Target, the flagellar assembly factor FliW (possibly a single domain of it): MKKIKTKPYGEIEVSERQRIYFPEGIIGFEDVKYYYLLDSREGPFYWLQAESIPELAFLLVNPRLFMEDYELMVREEDIKSLNPESKDDIIDFAIVTVPEDPSRISANLMGPIIINRKTKVAKQVISLNEKYTVKHYILDEMKKRNANLVKSR

Starting binder, a nanobody numbered sequentially along its chain: QVQLVESGGGLVQAGGSLRLSCAASGRTSSLIVMGWFRQAPGKERESVAAIILLLGITHYADSVKGRFTISRDNSKNTVYLQMNSLKPEDTAVYYCAASSDYDDFILGLELYWGQGTQVTVSS

This is the structural model for those sequences.
Amino acid sequence: MKKIKTKPYGEIEVSERQRIYFPEGIIGFEDVKYYYLLDSREGPFYWLQAESIPELAFLLVNPRLFMEDYELMVREEDIKSLNPESKDDIIDFAIVTVPEDPSRISANLMGPIIINRKTKVAKQVISLNEKYTVKHYILDEMKKRNANLVKSR
Amino acid sequence: QVQLVESGGGLVQAGGSLRLSCAASGRTSSLIVMGWFRQAPGKERESVAAIILLLGITHYADSVKGRFTISRDNSKNTVYLQMNSLKPEDTAVYYCAASSDYDDFILGLELYWGQGTQVTVSS
Repeated sequence: MKKIKTKPYGEIEVSERQRIYFPEGIIGFEDVKYYYLLDSREGPFYWLQAESIPELAFLLVNPRLFMEDYELMVREEDIKSLNPESKDDIIDFAIVTVPEDPSRISANLMGPIIINRKTKVAKQVISLNEKYTVKHYILDEMKKRNANLVKSR
Repeated sequence: QVQLVESGGGLVQAGGSLRLSCAASGRTSSLIVMGWFRQAPGKERESVAAIILLLGITHYADSVKGRFTISRDNSKNTVYLQMNSLKPEDTAVYYCAASSDYDDFILGLELYWGQGTQVTVSS
């Protein structure tokens, strides 16, 4: 157990099991390599908190929460570079932006985060899905999902 | 086909606190947002607080920021409004509301409504 300072929660205790290594960093922050993945108690989000920079944290979400047909389509070499033993070793997230107007909360589906859950090595990659952009409005996607549920009856 | 039932209203002295509850039943799986409106005598109904159910993201009217907190318990299909530091200006009938569309909720359009619960703040 170790204490770190975090953006959302102040100083907290974390375990080594929560530590994630980004050998190439995240776009815009390439020299920051170590993060902690923190659960949110009040919602579906995770915080990816930089180990040594309290002000640097990314909000993450599983896109399947708001997009039923979400498909992680990335280059085969991006998956292989994480050395998974099976496909189930890879988990993925989208980075979320929370603006001042909450109706405009968005997810970056073009630049997902992928993590090998066993080795705790991660990278930000580029989606091959041509429909995905850096700014998908989450409420718009949920509205589409609800419309499809009504039609499927 | 959504029913909303409020509880927790009453009479309280200025500076006091109350907690309102709203339980949703029926076809709740399509709901995106729930929240509270209020209407004082002789005034138009106004938005107070909203919460996006799956995301937990909240919005408040300027007049209640820092004093009121909206929360939800999705396992019970219930939202709560914790009202602290109450003022006589907060006296109103408080209505629970729900929608499958966030923009409709903010505009007060095509909402499911509860029956309302009276909150009275004495000076």

The site on FliW combined a helical stretch, including Ile138, Leu139, Met142, Lys143 and Asn146, with loops carrying Glu42, Phe45, Pro102, Ser103 and Ile105. The nanobody's CDR2 supplied most of the hydrophobic contact, flanked by CDR1 and CDR3, while its framework Arg72 hydrogen-bonded to the backbone of FliW Glu42. All structures and effects described here were computed, not measured by experiment. Each round edited the best design so far, called the parent.

Bearing p.Ile52His + p.Ile57Val in round 1, the binder was predicted to bind much less strongly. In the parent's CDR2, Ile52 lay against FliW Leu139, and Ile57 against FliW Phe45 and Ile105. The variant could not be placed reliably, but a polar ring and a shorter side chain plausibly suited these greasy surfaces less well.

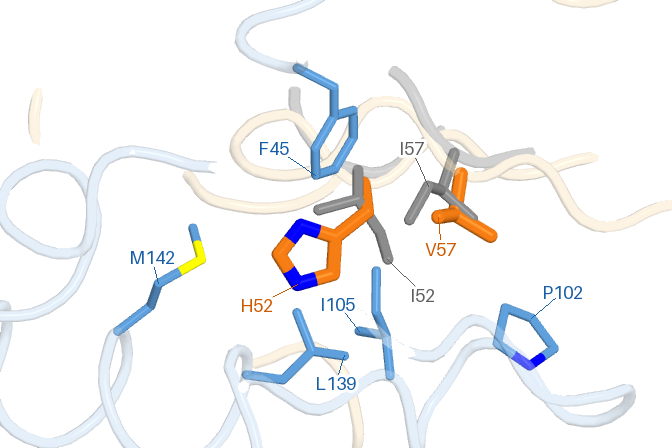
p.Ile52His + p.Ile57Val overlaid on the parent's pose near FliW Phe45, Ile105 and Leu139, with old side chains gray, new ones orange and target residues blue. Here and below, any dashes link polar atoms that lie close in one sampled model; the discussion ignores those that don't recur across predictions.

With p.Ile32Pro + p.Leu55Ile in round 2, modelled binding weakened sharply. Ile32 in CDR1 had rested on FliW Met142, and Leu55 in CDR2 had nestled among FliW Phe45, Ile105 and Ile138. No dependable pose emerged. Proline constrains the backbone and isoleucine branches closer to it than leucine, so either could have spoiled the fit.

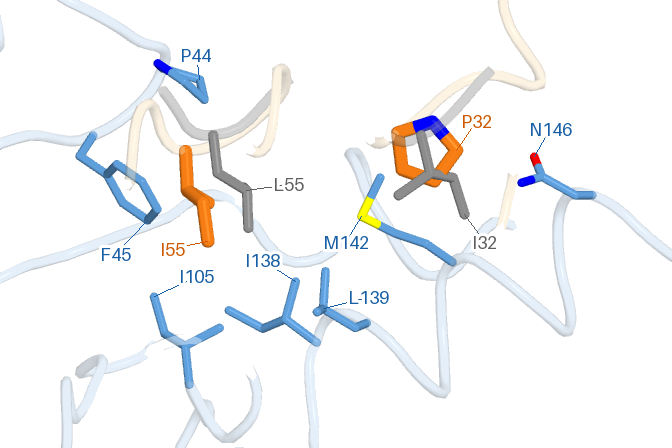
p.Ile32Pro + p.Leu55Ile near FliW Phe45, Ile105, Ile138 and Met142.

Round 3, p.Ile32Ala + p.Leu55Ile + p.Ile57Val, gave what was likely a far poorer binder than the parent. Its placement was uncertain, but two side chains had shrunk and another had changed shape, presumably loosening the cover over FliW Met142, Phe45 and Ile105.

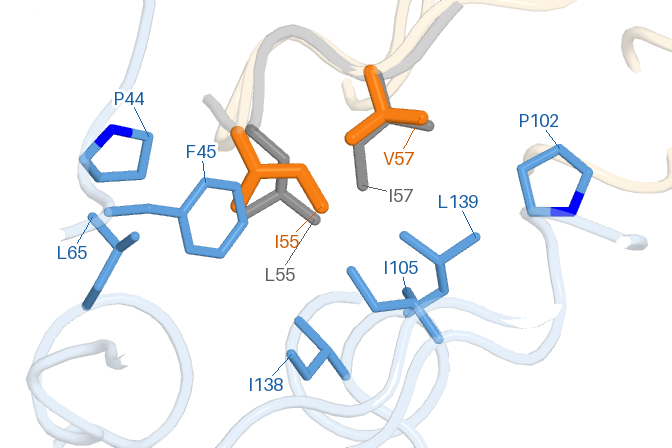
p.Leu55Ile and p.Ile57Val overlaid on the parent's pose near FliW Phe45, Ile105 and Ile138.

Carrying p.Thr58Ile + p.His59Leu in round 4, the binder was expected to bind less strongly. In CDR2, Thr58 had made no consistent contact and His59 had only grazed FliW Pro102. The variant found no convincing pose, and those scant contacts do not explain the loss.

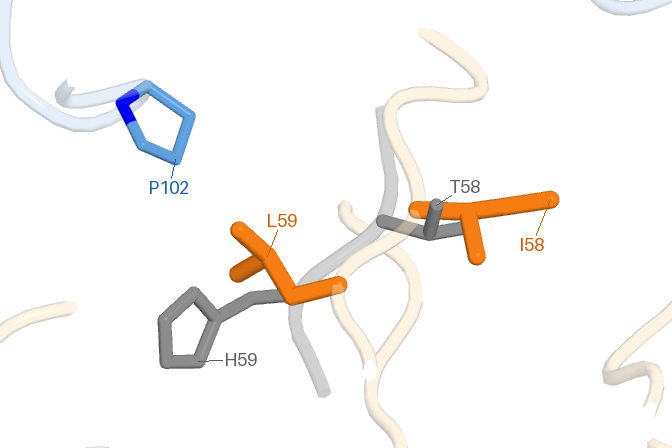
p.Thr58Ile + p.His59Leu beside FliW Pro102.

With p.Ile32Val + p.Asp101Glu in round 5, predicted binding weakened. The binder's Asp101, in CDR3, had formed a salt bridge with FliW Lys143. Glutamate keeps the charge but reaches further, while valine offers less surface to FliW Met142. Without a trustworthy pose, either remained a possible cause.

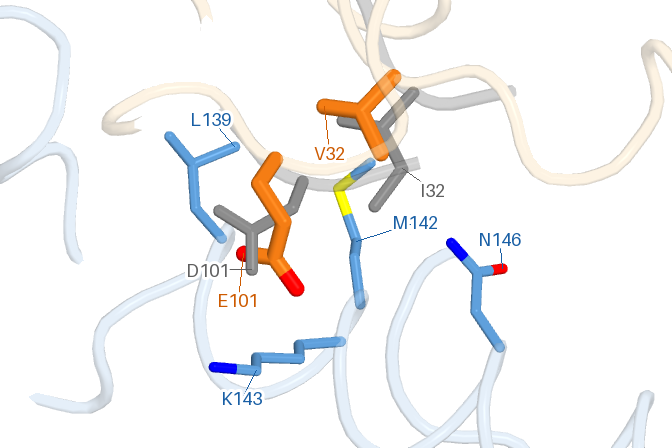
p.Ile32Val + p.Asp101Glu near FliW Met142 and Lys143.

Round 6, p.Leu55Val + p.Ile57Tyr, likely made a poorer binder. The parent's two aliphatic residues had shared FliW Phe45 and Ile105. The new arrangement was unresolved, but valine may have fallen short of that patch, or tyrosine crowded it.

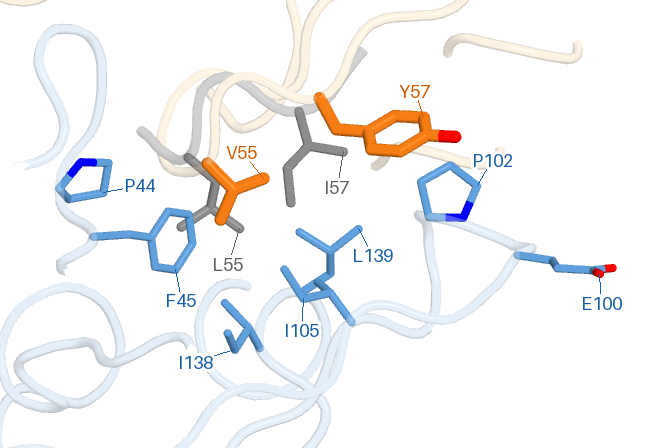
p.Leu55Val + p.Ile57Tyr near FliW Phe45, Ile105 and Ile138.

Bearing p.Leu54Ile + p.Gly56Asp + p.Ser100Tyr in round 7, the binder was computed to bind less strongly. In CDR2, Leu54 had leaned on FliW Met142 and Gly56 had brushed FliW Glu42, while Ser100 in CDR3 had no regular partner. Aspartate might have been repelled by that glutamate or strained the loop, though no reliable pose was available to say.

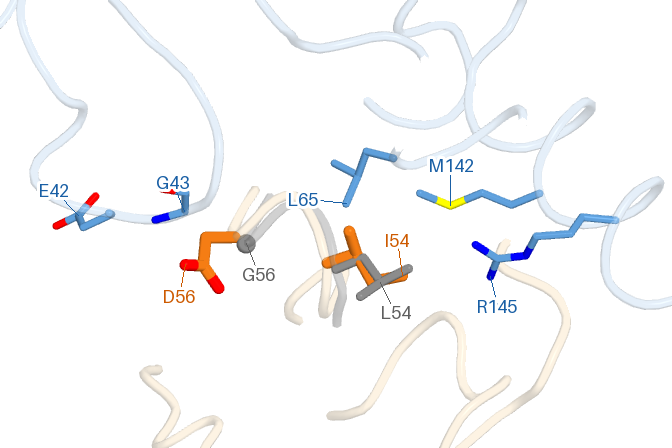
p.Leu54Ile and p.Gly56Asp near FliW Glu42, Leu65 and Met142.

With p.Leu55Ala + p.Ile57Tyr in round 8, modelled binding fell steeply, again without a settled pose. This variant differed from round 6 only in having alanine for valine at position 55. Its larger loss suggests that hydrophobic bulk mattered where Leu55 had met FliW Phe45, Ile105 and Ile138.

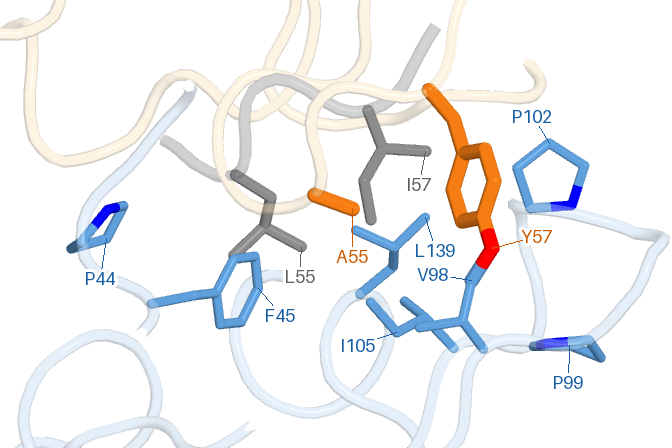
p.Leu55Ala + p.Ile57Tyr near FliW Pro44, Phe45 and Ile105.

Round 9, p.Ser29Phe + p.Tyr102Trp, likely gave a better binder and became the parent. In CDR1, Ser29 had only skimmed FliW Asn146, whereas Phe29 lay against FliW Val150. In CDR3, Trp102 kept the tyrosine's contacts with FliW Ser103 and Leu139 and added FliW Pro102. Both rings probably buried more nonpolar surface, although their contributions could not be separated.

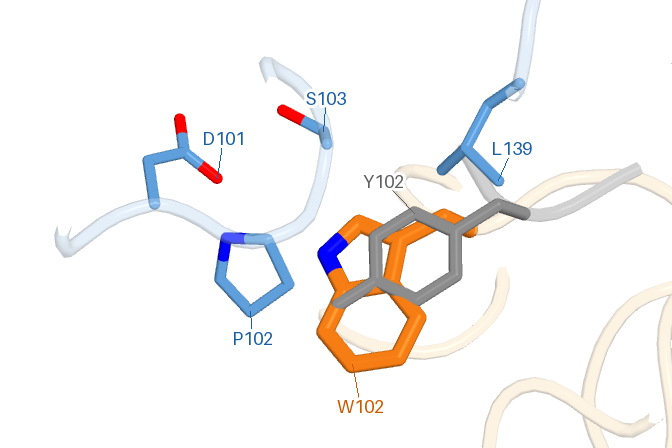
p.Tyr102Trp beside FliW Pro102, Ser103 and Leu139.

Carrying p.Ser30Ile + p.Leu54Glu + p.Ser100Asp in round 10, the binder was predicted to bind much more strongly, and all three edits were kept. Leu54 had contacted FliW Leu65 and Met142; Glu54 stayed on Met142 and gained a salt bridge to FliW Arg145. Glutamate seems apt here, with a nonpolar stem for the methionine and a charged tip for the arginine. Ile30 brushed FliW Val150 as well as the Asn146 that serine had grazed, and Asp100, like Ser100, only just reached FliW Lys143. The bridge was the clearest change, but was never tested alone.

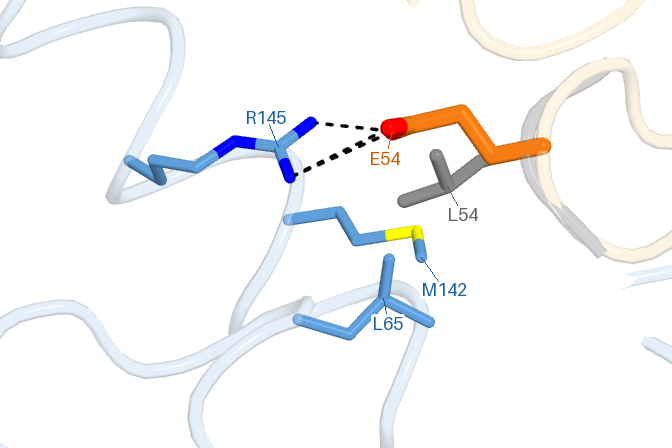
p.Leu54Glu beside FliW Leu65, Met142 and Arg145.

With p.Leu55Ser + p.Asp101Asn in round 11, computed binding weakened greatly, and no credible pose remained. Serine put a small polar group where leucine had filled the space among FliW Phe45, Ile105, Ile138 and Met142. Asparagine removed the charge that had paired with FliW Lys143. Both plausibly contributed.

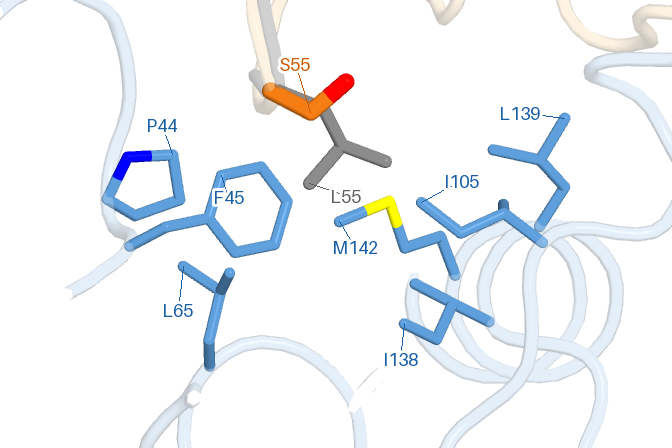
p.Leu55Ser overlaid on the parent's pose near FliW Phe45, Ile105, Ile138 and Met142.

Round 12, p.Ile32Leu + p.Ile52Phe + p.Trp102Tyr, likely produced a far poorer binder. Leu32 contacted FliW Met142 and Lys143, as isoleucine had. Phe52 extended beyond FliW Leu139 to FliW Pro102 and Ser103, while Tyr102 retained only Ser103, losing the tryptophan's hold on Pro102 and Leu139. The phenylalanine may have intruded on space that the CDR3 ring used better.

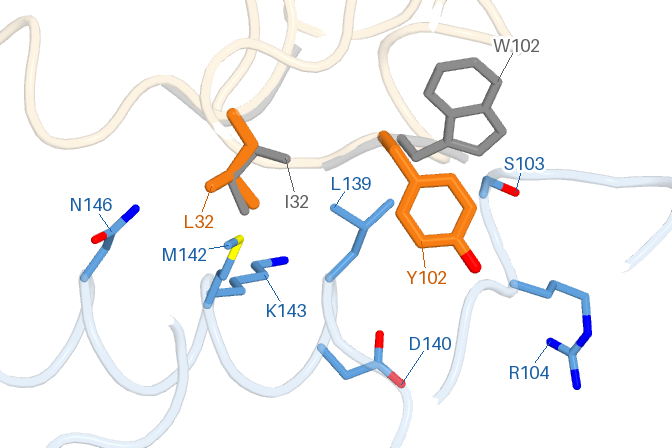
p.Ile32Leu and p.Trp102Tyr near FliW Ser103, Leu139, Met142 and Lys143.

Bearing p.Arg27Asp + p.Asp103Pro in round 13, the binder was expected to bind less strongly. In CDR1, Asp27 lost the arginine's glancing contact with FliW Val150. In CDR3, Pro103 sat against FliW Ser103, which the aspartate had merely brushed. These small shifts hardly explain the decline; altered charge or loop shape may have mattered.

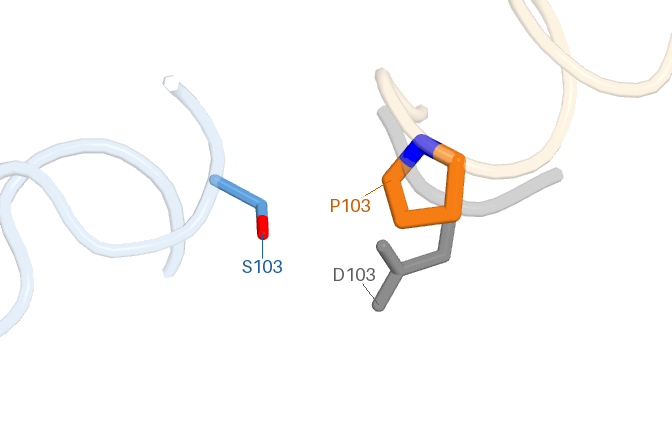
p.Asp103Pro beside FliW Ser103.

With p.Leu53Pro + p.Ile106Met in round 14, predicted binding improved, and the pair passed into the parent. Neither position 53 in CDR2 nor position 106 in CDR3 touched FliW consistently, before or after, so contacts do not account for the gain. Proline may have steadied CDR2 in a useful shape, but that is conjecture.

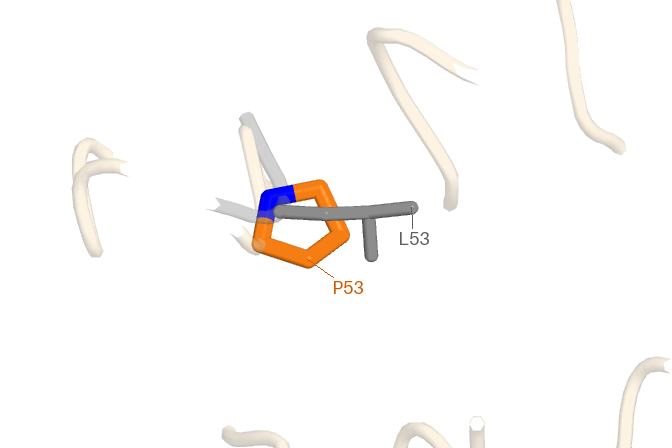
p.Leu53Pro, with no FliW residue close enough to be drawn.

Round 15, p.Ile30Leu + p.Ile32Trp, likely gave a much poorer binder, whose position was uncertain. Ile30 had only skirted FliW Asn146 and Val150, whereas Ile32 sat directly on FliW Met142. An indole too bulky for that spot seems the likelier cause, though the leucine cannot be excluded.

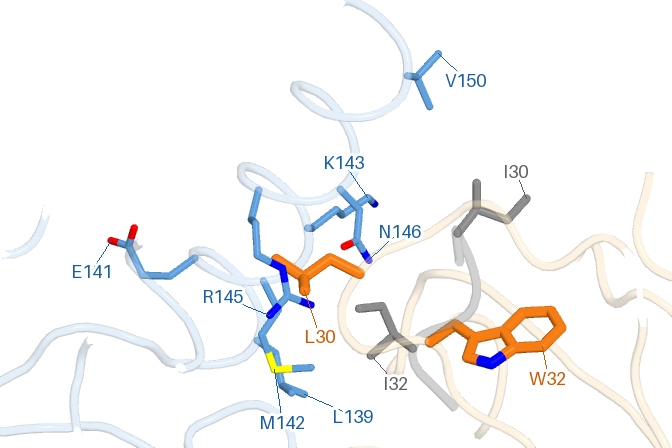
p.Ile30Leu + p.Ile32Trp overlaid on the parent's pose near FliW Met142, Asn146 and Val150.

Carrying p.Phe29Leu + p.Ile52Leu in round 16, the binder was modelled as binding less strongly. Leu29 preserved the phenylalanine's backbone hydrogen bond to FliW Asn146, but traded FliW Leu149 and Val150 for Arg153. Leu52 still met FliW Leu139. Elsewhere, Ile32 gained FliW Lys143, but Ile57 lost FliW Ile105 and Trp102 lost FliW Leu139, suggesting that these conservative swaps unsettled the wider packing.

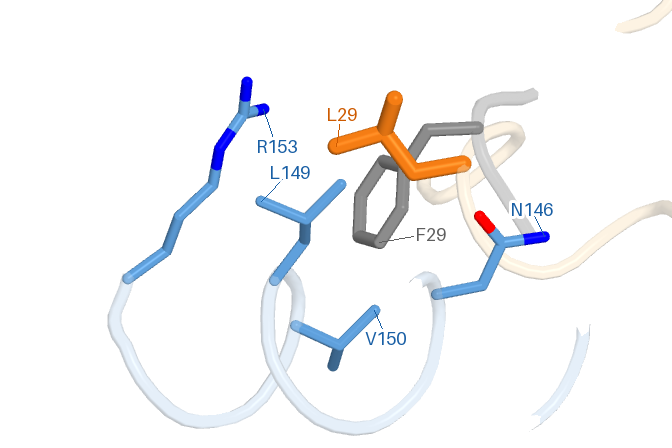
p.Phe29Leu near FliW Asn146, Leu149, Val150 and Arg153.

With p.Ile32Thr + p.Glu54Phe in round 17, predicted binding weakened markedly. Thr32 left FliW Met142 and only grazed FliW Leu139 and Asn146. Phe54 kept the glutamate's contacts with FliW Leu65 and Met142 and added Pro44, but gave up the salt bridge to Arg145, while Ile57 slipped off FliW Phe45. The extra aromatic contact apparently could not make up for these losses.

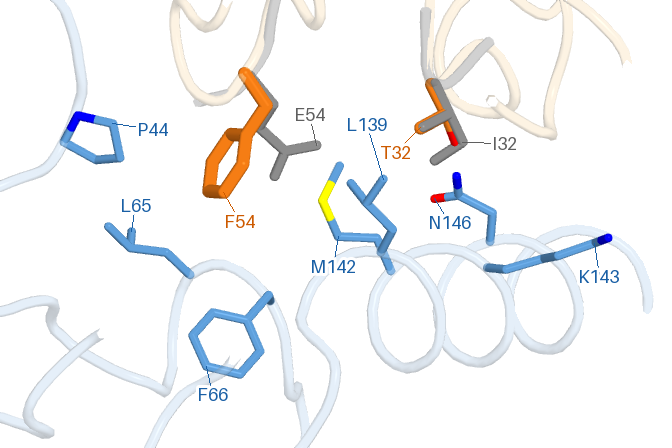
p.Ile32Thr + p.Glu54Phe near FliW Pro44, Leu65, Leu139 and Met142.

The best design overall came from round 14 and carried p.Ser29Phe + p.Ser30Ile + p.Leu53Pro + p.Leu54Glu + p.Ser100Asp + p.Tyr102Trp + p.Ile106Met. It was predicted to bind far better than the starting nanobody, with a confidently modelled interface.

Its sequence: QVQLVESGGGLVQAGGSLRLSCAASGRTFILIVMGWFRQAPGKERESVAAIIPELGITHYADSVKGRFTISRDNSKNTVYLQMNSLKPEDTAVYYCAASDDWDDFMLGLELYWGQGTQVTVSS

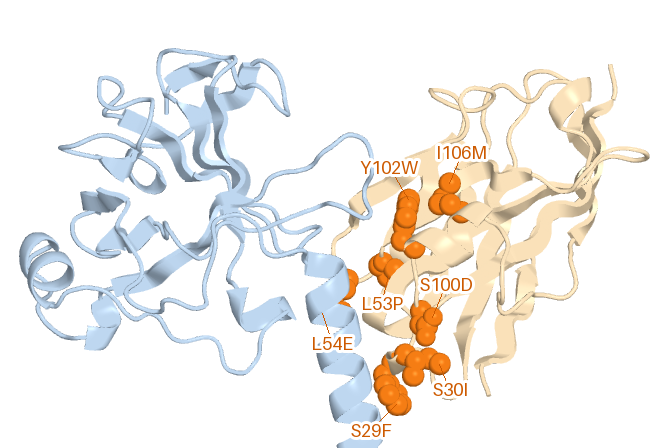
The final complex, with FliW pale blue, the binder pale orange and side chains that differ from the start as orange spheres.

Against FliW, the predictions favored a closely fitted aliphatic core: the binder's Ile32 on the target's Met142, Ile52 on Leu139, Leu55 on Phe45, Ile138 and Met142, and Ile57 on Phe45, Pro102 and Ile105. Around it they favored large aromatics, with the binder's Phe29 over FliW Leu149 and Val150, and its Trp102 over FliW Pro102, Ser103 and Leu139. They also favored acids facing the target's basic residues, Glu54 to Arg145 and Asp101 to Lys143. Hydrogen bonds from the binder's Arg72 to the FliW Glu42 backbone, and from its Phe29 backbone to FliW Asn146, completed the interface.

They disfavored shrinking, enlarging, rebranching or adding polarity to the core, trimming the aromatics, and neutralizing either acid. Since edits always came in groups, these preferences are inferences, but every variant that altered binder position 32, 52, 55 or 57 was predicted to fare worse than its parent.